A lone arginine stands out in the binding site of this DUF433 domain-containing protein from the Bacteroidota/Chlorobiota group. It sits in a loop and is the only positively charged side chain on a surface that mixes nonpolar patches with acidic helices. The binder is an antibody Fv, numbered sequentially along each chain. All structures and binding effects here are computed, and experiments would be needed to confirm them.

Target sequence: MNYGAINIDYETMGGTPVFTGTRVPIQTLFDYIEGGDDLNEFLDDYPTVLKEVAIQVLEMAKKTLTNEKMLYENFAG

Starting design: VH: QVQLVQSGAEVKKPGASVKVSCKASGYTFTDFDIHWVRQAPGQGLEWMGYIRPESGKTKYNEKFRGKATMTSDTSASTAYMELSSLRSDDTAVYYCARQDLELNVMDYWGQGTTVTVSS VL: DIVMTQSPSTLSASVGDRVTITCKASQDIHFLLAWYQQKPGKAPKLLISDISSLQSGVPSRFSGSGSGTEFTLTISSLQPDDFATYFCQQYLLPPSTFGQGTKLEIK

Predicted structure:
Amino acid sequence: MNYGAINIDYETMGGTPVFTGTRVPIQTLFDYIEGGDDLNEFLDDYPTVLKEVAIQVLEMAKKTLTNEKMLYENFAG
Amino acid sequence: QVQLVQSGAEVKKPGASVKVSCKASGYTFTDFDIHWVRQAPGQGLEWMGYIRPESGKTKYNEKFRGKATMTSDTSASTAYMELSSLRSDDTAVYYCARQDLELNVMDYWGQGTTVTVSS
Amino acid sequence: DIVMTQSPSTLSASVGDRVTITCKASQDIHFLLAWYQQKPGKAPKLLISDISSLQSGVPSRFSGSGSGTEFTLTISSLQPDDFATYFCQQYLLPPSTFGQGTKLEIK
């Protein structure tokens, strides 16, 4: 299943969301940031992830977190 | 065809340093990272860090920061790892391995270099 | 650091046996699990990546399975060449870590 910058392949990667065209989990970007590393450190370590694609993933997260209806539907209660 | 050939065994005294080499052939050296893995006698494998020859970028396991220094010479297709201030518990076999940047696995390994630290 | 724990530490088996080796991760590592074979005096050899993808030239009697935190390596019919030490590895997050190894011995 492809969501633009995010790909989900249940057969080969167990349904783990990855950056499209790579085998790098979306979660890894957030693990880096939560660990105190920046986007450039993540991109250096995972060079198959294009900066543009990583930015698209961040934009997808931003849209969800700054949309009241989506916040309510996904996180309220 | 892909081959990583490491320098020979070393016997050192405590406090000395050693520089292990890893010469690559059969592929474009700058397209892959070189990782270093240590195996103490009778023990498992322990990741030490990597160097990206294309840029000179390194990343170290914190356990080895200050102990190991990883460099490369792209004109010689060779990676190096220097161990400083050697102690007896640095006695181990040290492997270099190539990591495919798309698959993120170490697919080809050098034969290992035994470093023995004894007084 | 993600701790990888293998079991058993030593496994005795006969040619023709089906054997399984287990690897547990201290946290969810998704699919980012590899298996290596190491014979005495030799470097490790990559057998399987991404839980179940066989490396080129690896016999089909080797297989991998699992998900999340628990993974297995299976040899369906043990051959003489398979007596070695086996390691799992996670490569989700640095530092990459290995299991302590499982030594497979002839019975």

Each round tests a mutation against the baseline, the best design so far.

## Round 1: heavy Arg52

What does heavy p.Arg52Tyr do in CDR-H2? Predicted binding is weaker, and the baseline stands. The arginine hydrogen-bonds to the backbone of target Asp44 and rests against target Pro47. Tyrosine cannot be placed reliably, so the loss of those contacts is a likely but unconfirmed cause.

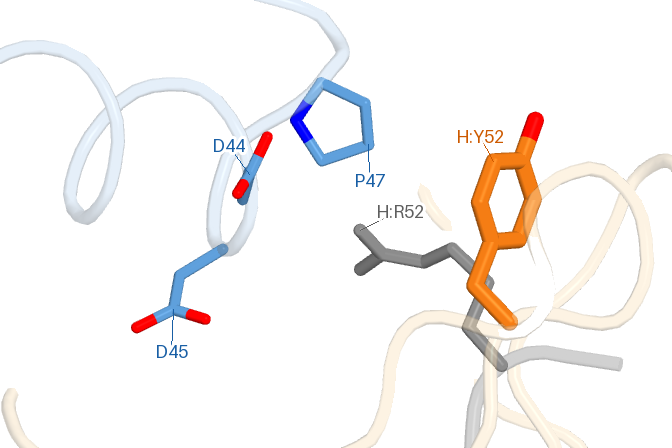
Heavy p.Arg52Tyr, with the old side chain in gray, the new one in orange, and target Asp44, Asp45 and Pro47 in blue. These views use one predicted model apiece and draw its polar contacts as dashes; only those that persist from model to model count as bonds in the text.

## Round 2: light Phe31

How does light p.Phe31Gln fare in CDR-L1? It is predicted to diminish binding and is dropped. Phenylalanine lies against target Met13, Thr16, Val18 and Arg23, the site's lone arginine. Glutamine has no dependable modelled position, and its polar amide probably suits this largely nonpolar patch less well.

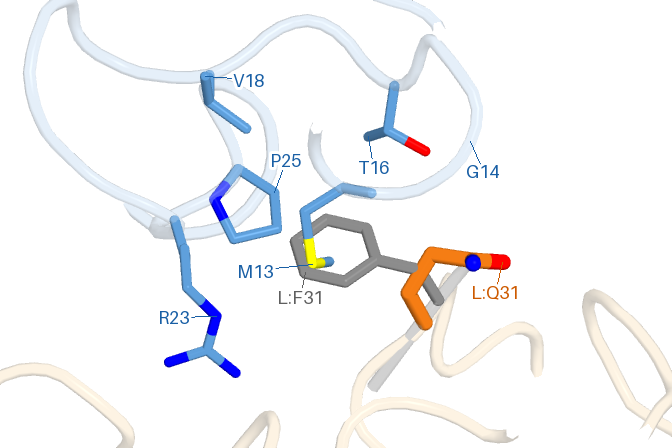
Light p.Phe31Gln near target Met13, Thr16, Val18 and Arg23.

## Round 3: heavy Lys57

Does heavy p.Lys57Asn, in CDR-H2, make a difference? Predicted binding is about the same, so lysine stays. Lysine forms a salt bridge with target Glu41 and leans on target Asp44, while asparagine makes no lasting contact. This suggests that lysine's contacts bring little net benefit.

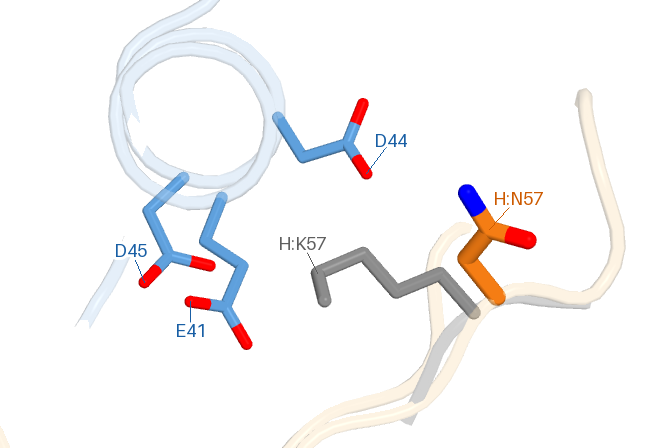
Heavy p.Lys57Asn beside target Glu41, Asp44 and Asp45.

## Round 4: heavy Glu102

What follows from heavy p.Glu102Asp in CDR-H3? The predicted effect is neutral, and glutamate remains. Either acid only grazes target Arg23 and Thr48, so shortening the side chain while keeping its charge seems to alter little.

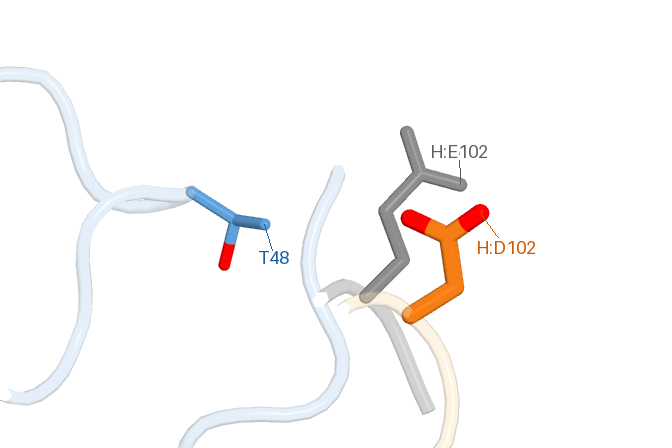
Heavy p.Glu102Asp with target Thr48.

## Round 5: light Phe31

What happens when light p.Phe31Arg puts a positive charge in CDR-L1? The variant is a poorer predicted binder and is set aside. Arginine's placement is uncertain. It plausibly gives up the ring's fit against target Met13 and Val18 while bringing like charge near target Arg23.

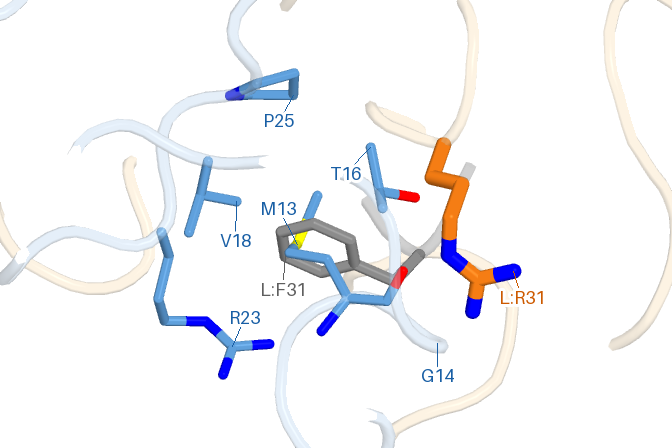
Light p.Phe31Arg with target Met13, Thr16, Val18 and Arg23.

## Round 6: light His30

How does light p.His30Phe, also in CDR-L1, compare? Predicted binding is essentially unchanged, and histidine is retained. Both rings lie against target Thr16 and Pro25, but phenylalanine replaces the hydrogen bond to target Gln27 with simple packing. That bond appears dispensable when another ring fills the space.

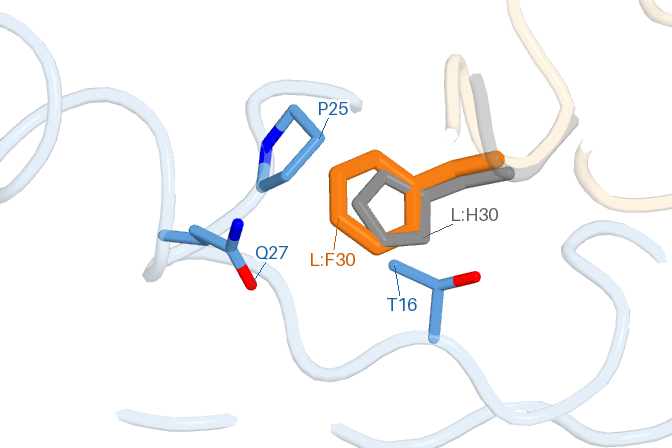
Light p.His30Phe beside target Thr16, Pro25 and Gln27.

## Round 7: light Phe31

What comes of light p.Phe31Lys in CDR-L1? The design is predicted to bind more weakly, so the baseline holds. Lysine cannot be positioned with confidence. A flexible, charged chain is probably a poor substitute for a flat ring spanning target Met13, Thr16, Val18 and Arg23.

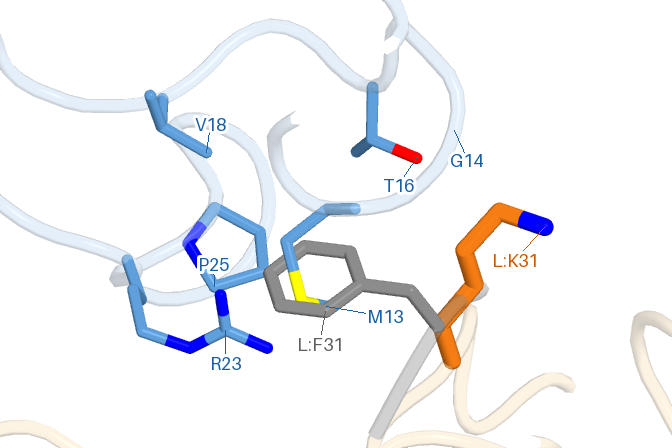
Light p.Phe31Lys near target Met13, Thr16, Val18 and Arg23.

## Round 8: heavy Leu101

What does heavy p.Leu101Tyr change in CDR-H3? Predicted binding stays roughly level, and leucine is kept. Tyrosine preserves leucine's contact with target Pro47 and reaches target Thr48, while heavy Lys57 loses its salt bridge to target Glu41. These changes may offset each other, or each may matter little.

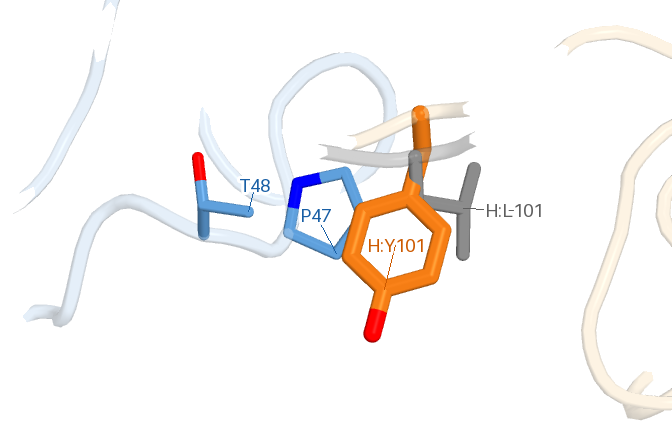
Heavy p.Leu101Tyr with target Pro47 and Thr48.

## Round 9: light Phe31

How does CDR-L1 respond to light p.Phe31Asn? The predicted effect is negative, and phenylalanine stays. The model leaves asparagine's position unresolved. Short and polar, it presumably cannot cover target Met13 and Val18 as the ring does.

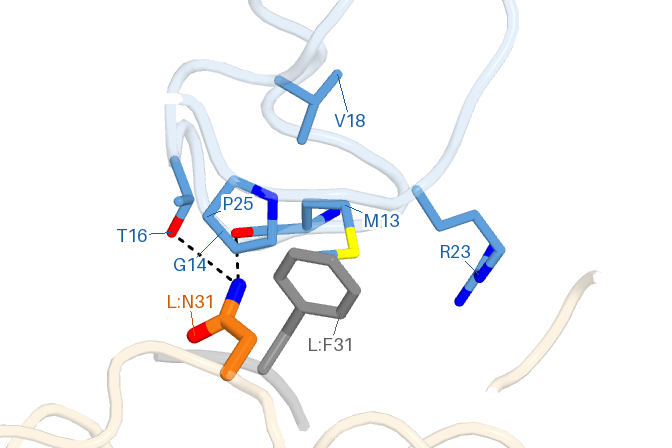
Light p.Phe31Asn beside target Met13, Thr16, Val18 and Arg23.

## Round 10: heavy Lys57

What results from heavy p.Lys57Arg in CDR-H2? Predicted binding is much stronger, and this design becomes the baseline. Arginine keeps lysine's salt bridge to target Glu41 and its packing against target Asp44, and adds salt bridges to target Asp44 and Asp45. Its broad guanidinium group can engage neighbouring carboxylates together. Since lysine and asparagine perform alike, the gain probably reflects this reach and geometry more than charge alone.

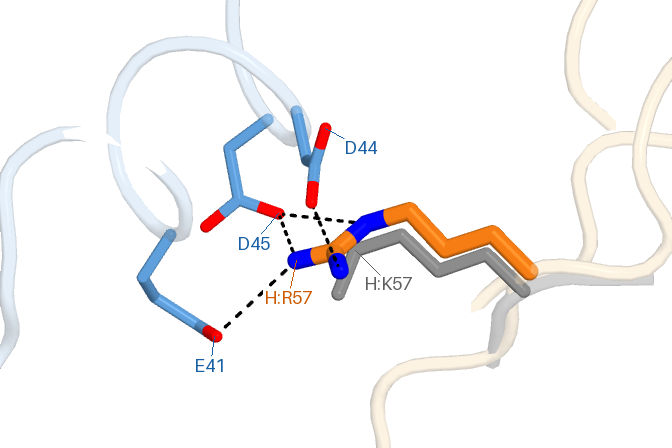
Heavy p.Lys57Arg with target Glu41, Asp44 and Asp45.

## Round 11: light Leu92

What is the effect of light p.Leu92Tyr in CDR-L3? It is predicted to boost binding and joins heavy Arg57 in the baseline. Leucine offers only a backbone hydrogen bond to target Tyr46. Tyrosine retains it, settles against target Pro25 and Thr28, and hydrogen-bonds to target Asp31. A ring with a polar tip seems well matched to this meeting of nonpolar surface and acidic helix.

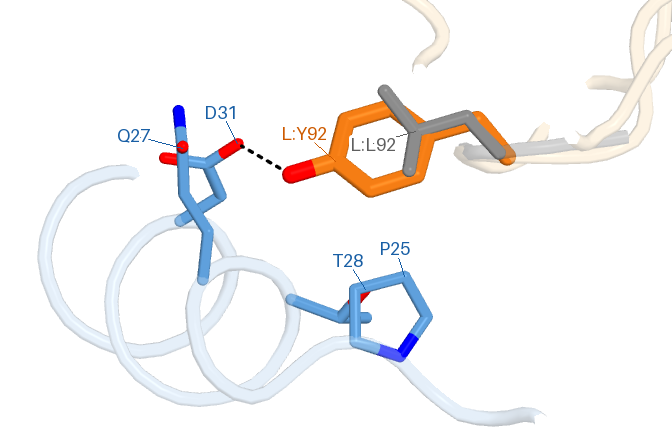
Light p.Leu92Tyr near target Pro25, Gln27, Thr28 and Asp31.

## Round 12: light His30

Where does light p.His30Asp, in CDR-L1, leave the design? It is a poorer predicted binder, so histidine stays. In this baseline, histidine touches target Thr16 and hydrogen-bonds to target Gln27. Aspartate touches target Thr16 and Pro25 without that bond, and light Tyr92 gains packing against target Asp31. Phenylalanine also lacks the bond yet is tolerated, so the likelier cause is the missing ring or a negative charge facing an acidic site.

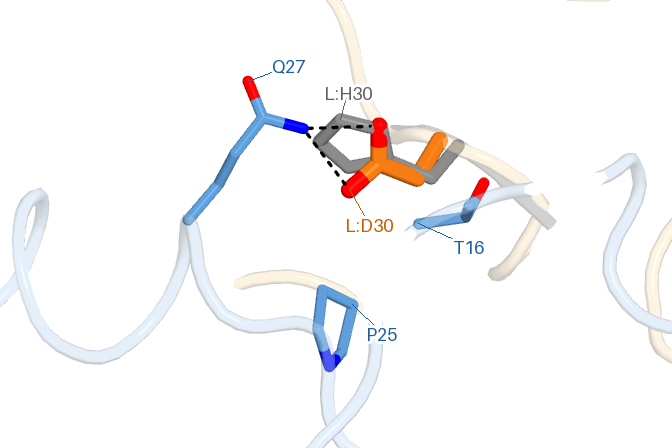
Light p.His30Asp with target Thr16, Pro25 and Gln27.

## Round 13: light Phe31

What does light p.Phe31Thr do in CDR-L1? Predicted binding is far weaker, and the mutation is discarded. Threonine has no reliable placement, and its small, branched side chain is probably unable to replace the ring's contacts with target Met13, Thr16, Val18 and Arg23.

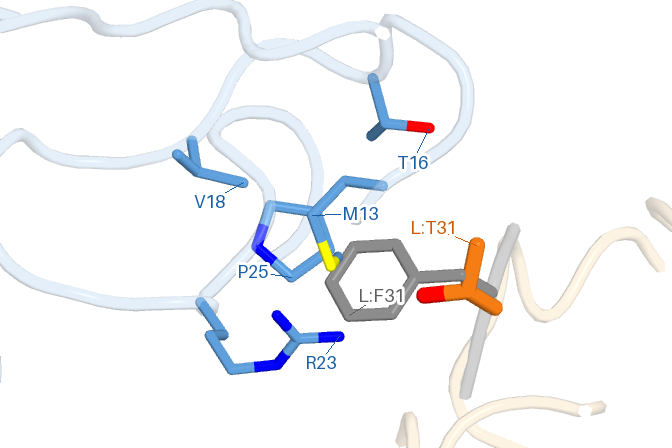
Light p.Phe31Thr near target Met13, Thr16, Val18 and Arg23.

## Round 14: light Phe31

How does an acid fare in CDR-L1, with light p.Phe31Asp? The predicted effect is strongly negative, leaving the baseline in place. Aspartate might in principle pair with target Arg23, but no trustworthy arrangement emerges. Trading the ring for a charge beside target Met13 and Val18 is probably costly.

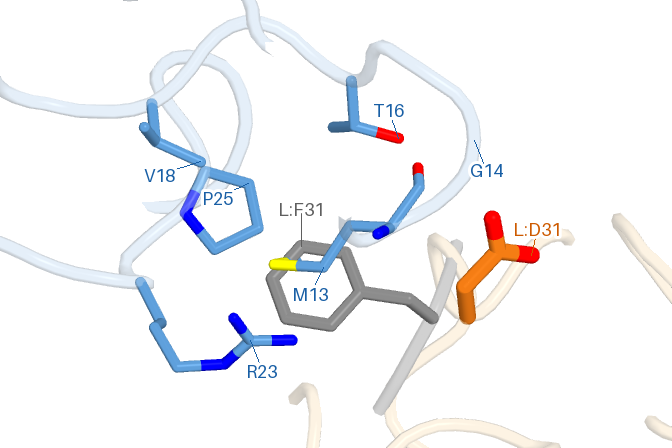
Light p.Phe31Asp with target Met13, Thr16, Val18 and Arg23.

## Round 15: heavy Asn104

What happens with heavy p.Asn104Met in CDR-H3? The design is predicted to bind more tightly and becomes the baseline. Asparagine merely brushes target Val24 and Tyr46, whereas methionine nestles against both and against target Arg23. Its longer, flexible, nonpolar chain appears to fill space that asparagine leaves open.

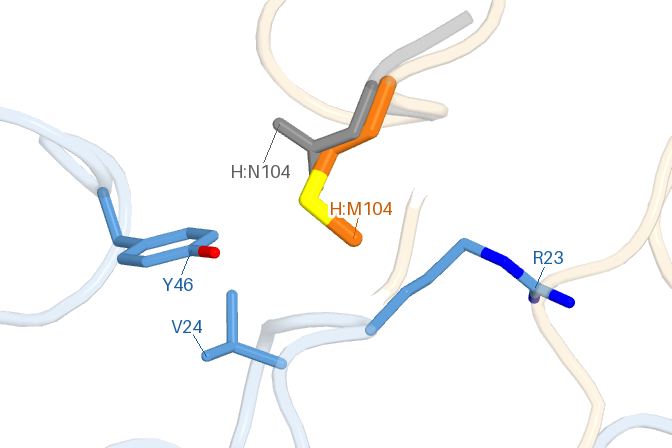
Heavy p.Asn104Met beside target Arg23, Val24 and Tyr46.

## Round 16: light Phe31

What does a larger ring do in CDR-L1, with light p.Phe31Trp? It is predicted to diminish binding sharply and is not kept. Tryptophan retains the contacts with target Met13, Thr16, Val18 and Arg23 and adds target Pro25, but heavy Met104 loses its packing against target Val24. The extra bulk may disturb the neighbouring fit, though the contacts alone do not explain so large a drop.

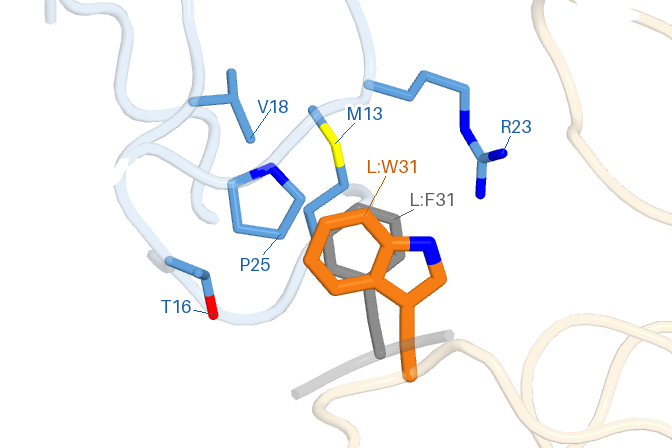
Light p.Phe31Trp with target Met13, Thr16, Val18, Arg23 and Pro25.

## What does this target want from a binder?

The best design carries heavy p.Lys57Arg, light p.Leu92Tyr and heavy p.Asn104Met. It is a far better predicted binder than the start, and its interface is modelled with confidence.

Final design: VH: QVQLVQSGAEVKKPGASVKVSCKASGYTFTDFDIHWVRQAPGQGLEWMGYIRPESGRTKYNEKFRGKATMTSDTSASTAYMELSSLRSDDTAVYYCARQDLELMVMDYWGQGTTVTVSS VL: DIVMTQSPSTLSASVGDRVTITCKASQDIHFLLAWYQQKPGKAPKLLISDISSLQSGVPSRFSGSGSGTEFTLTISSLQPDDFATYFCQQYYLPPSTFGQGTKLEIK

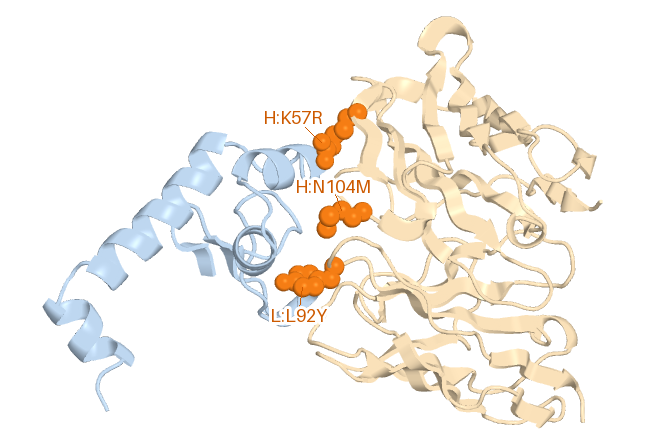
The whole final complex, with the target in pale blue, the binder in pale orange, and the side chains that differ from the start as orange spheres.

Facing target Glu41, Asp44 and Asp45, the predictions favor arginine at heavy 57, along with heavy Arg52 against the target's backbone and Pro47. They also favor tyrosine at light 92, combining packing with a hydrogen bond to target Asp31, and nonpolar methionine at heavy 104, against target Arg23, Val24 and Tyr46. At light 31, phenylalanine outperforms every alternative tried, apparently by being both nonpolar and the right size.

Heavy Tyr50 and Lys59 also engage the acidic cluster, and light Asp50 pairs with target Arg23, but their contributions are untested. Predicted binding tolerates histidine or phenylalanine at light 30, leucine or tyrosine at heavy 101, and either acid at heavy 102. The predictions argue against tyrosine at heavy 52, aspartate at light 30, and polar, charged or bulkier replacements for light Phe31.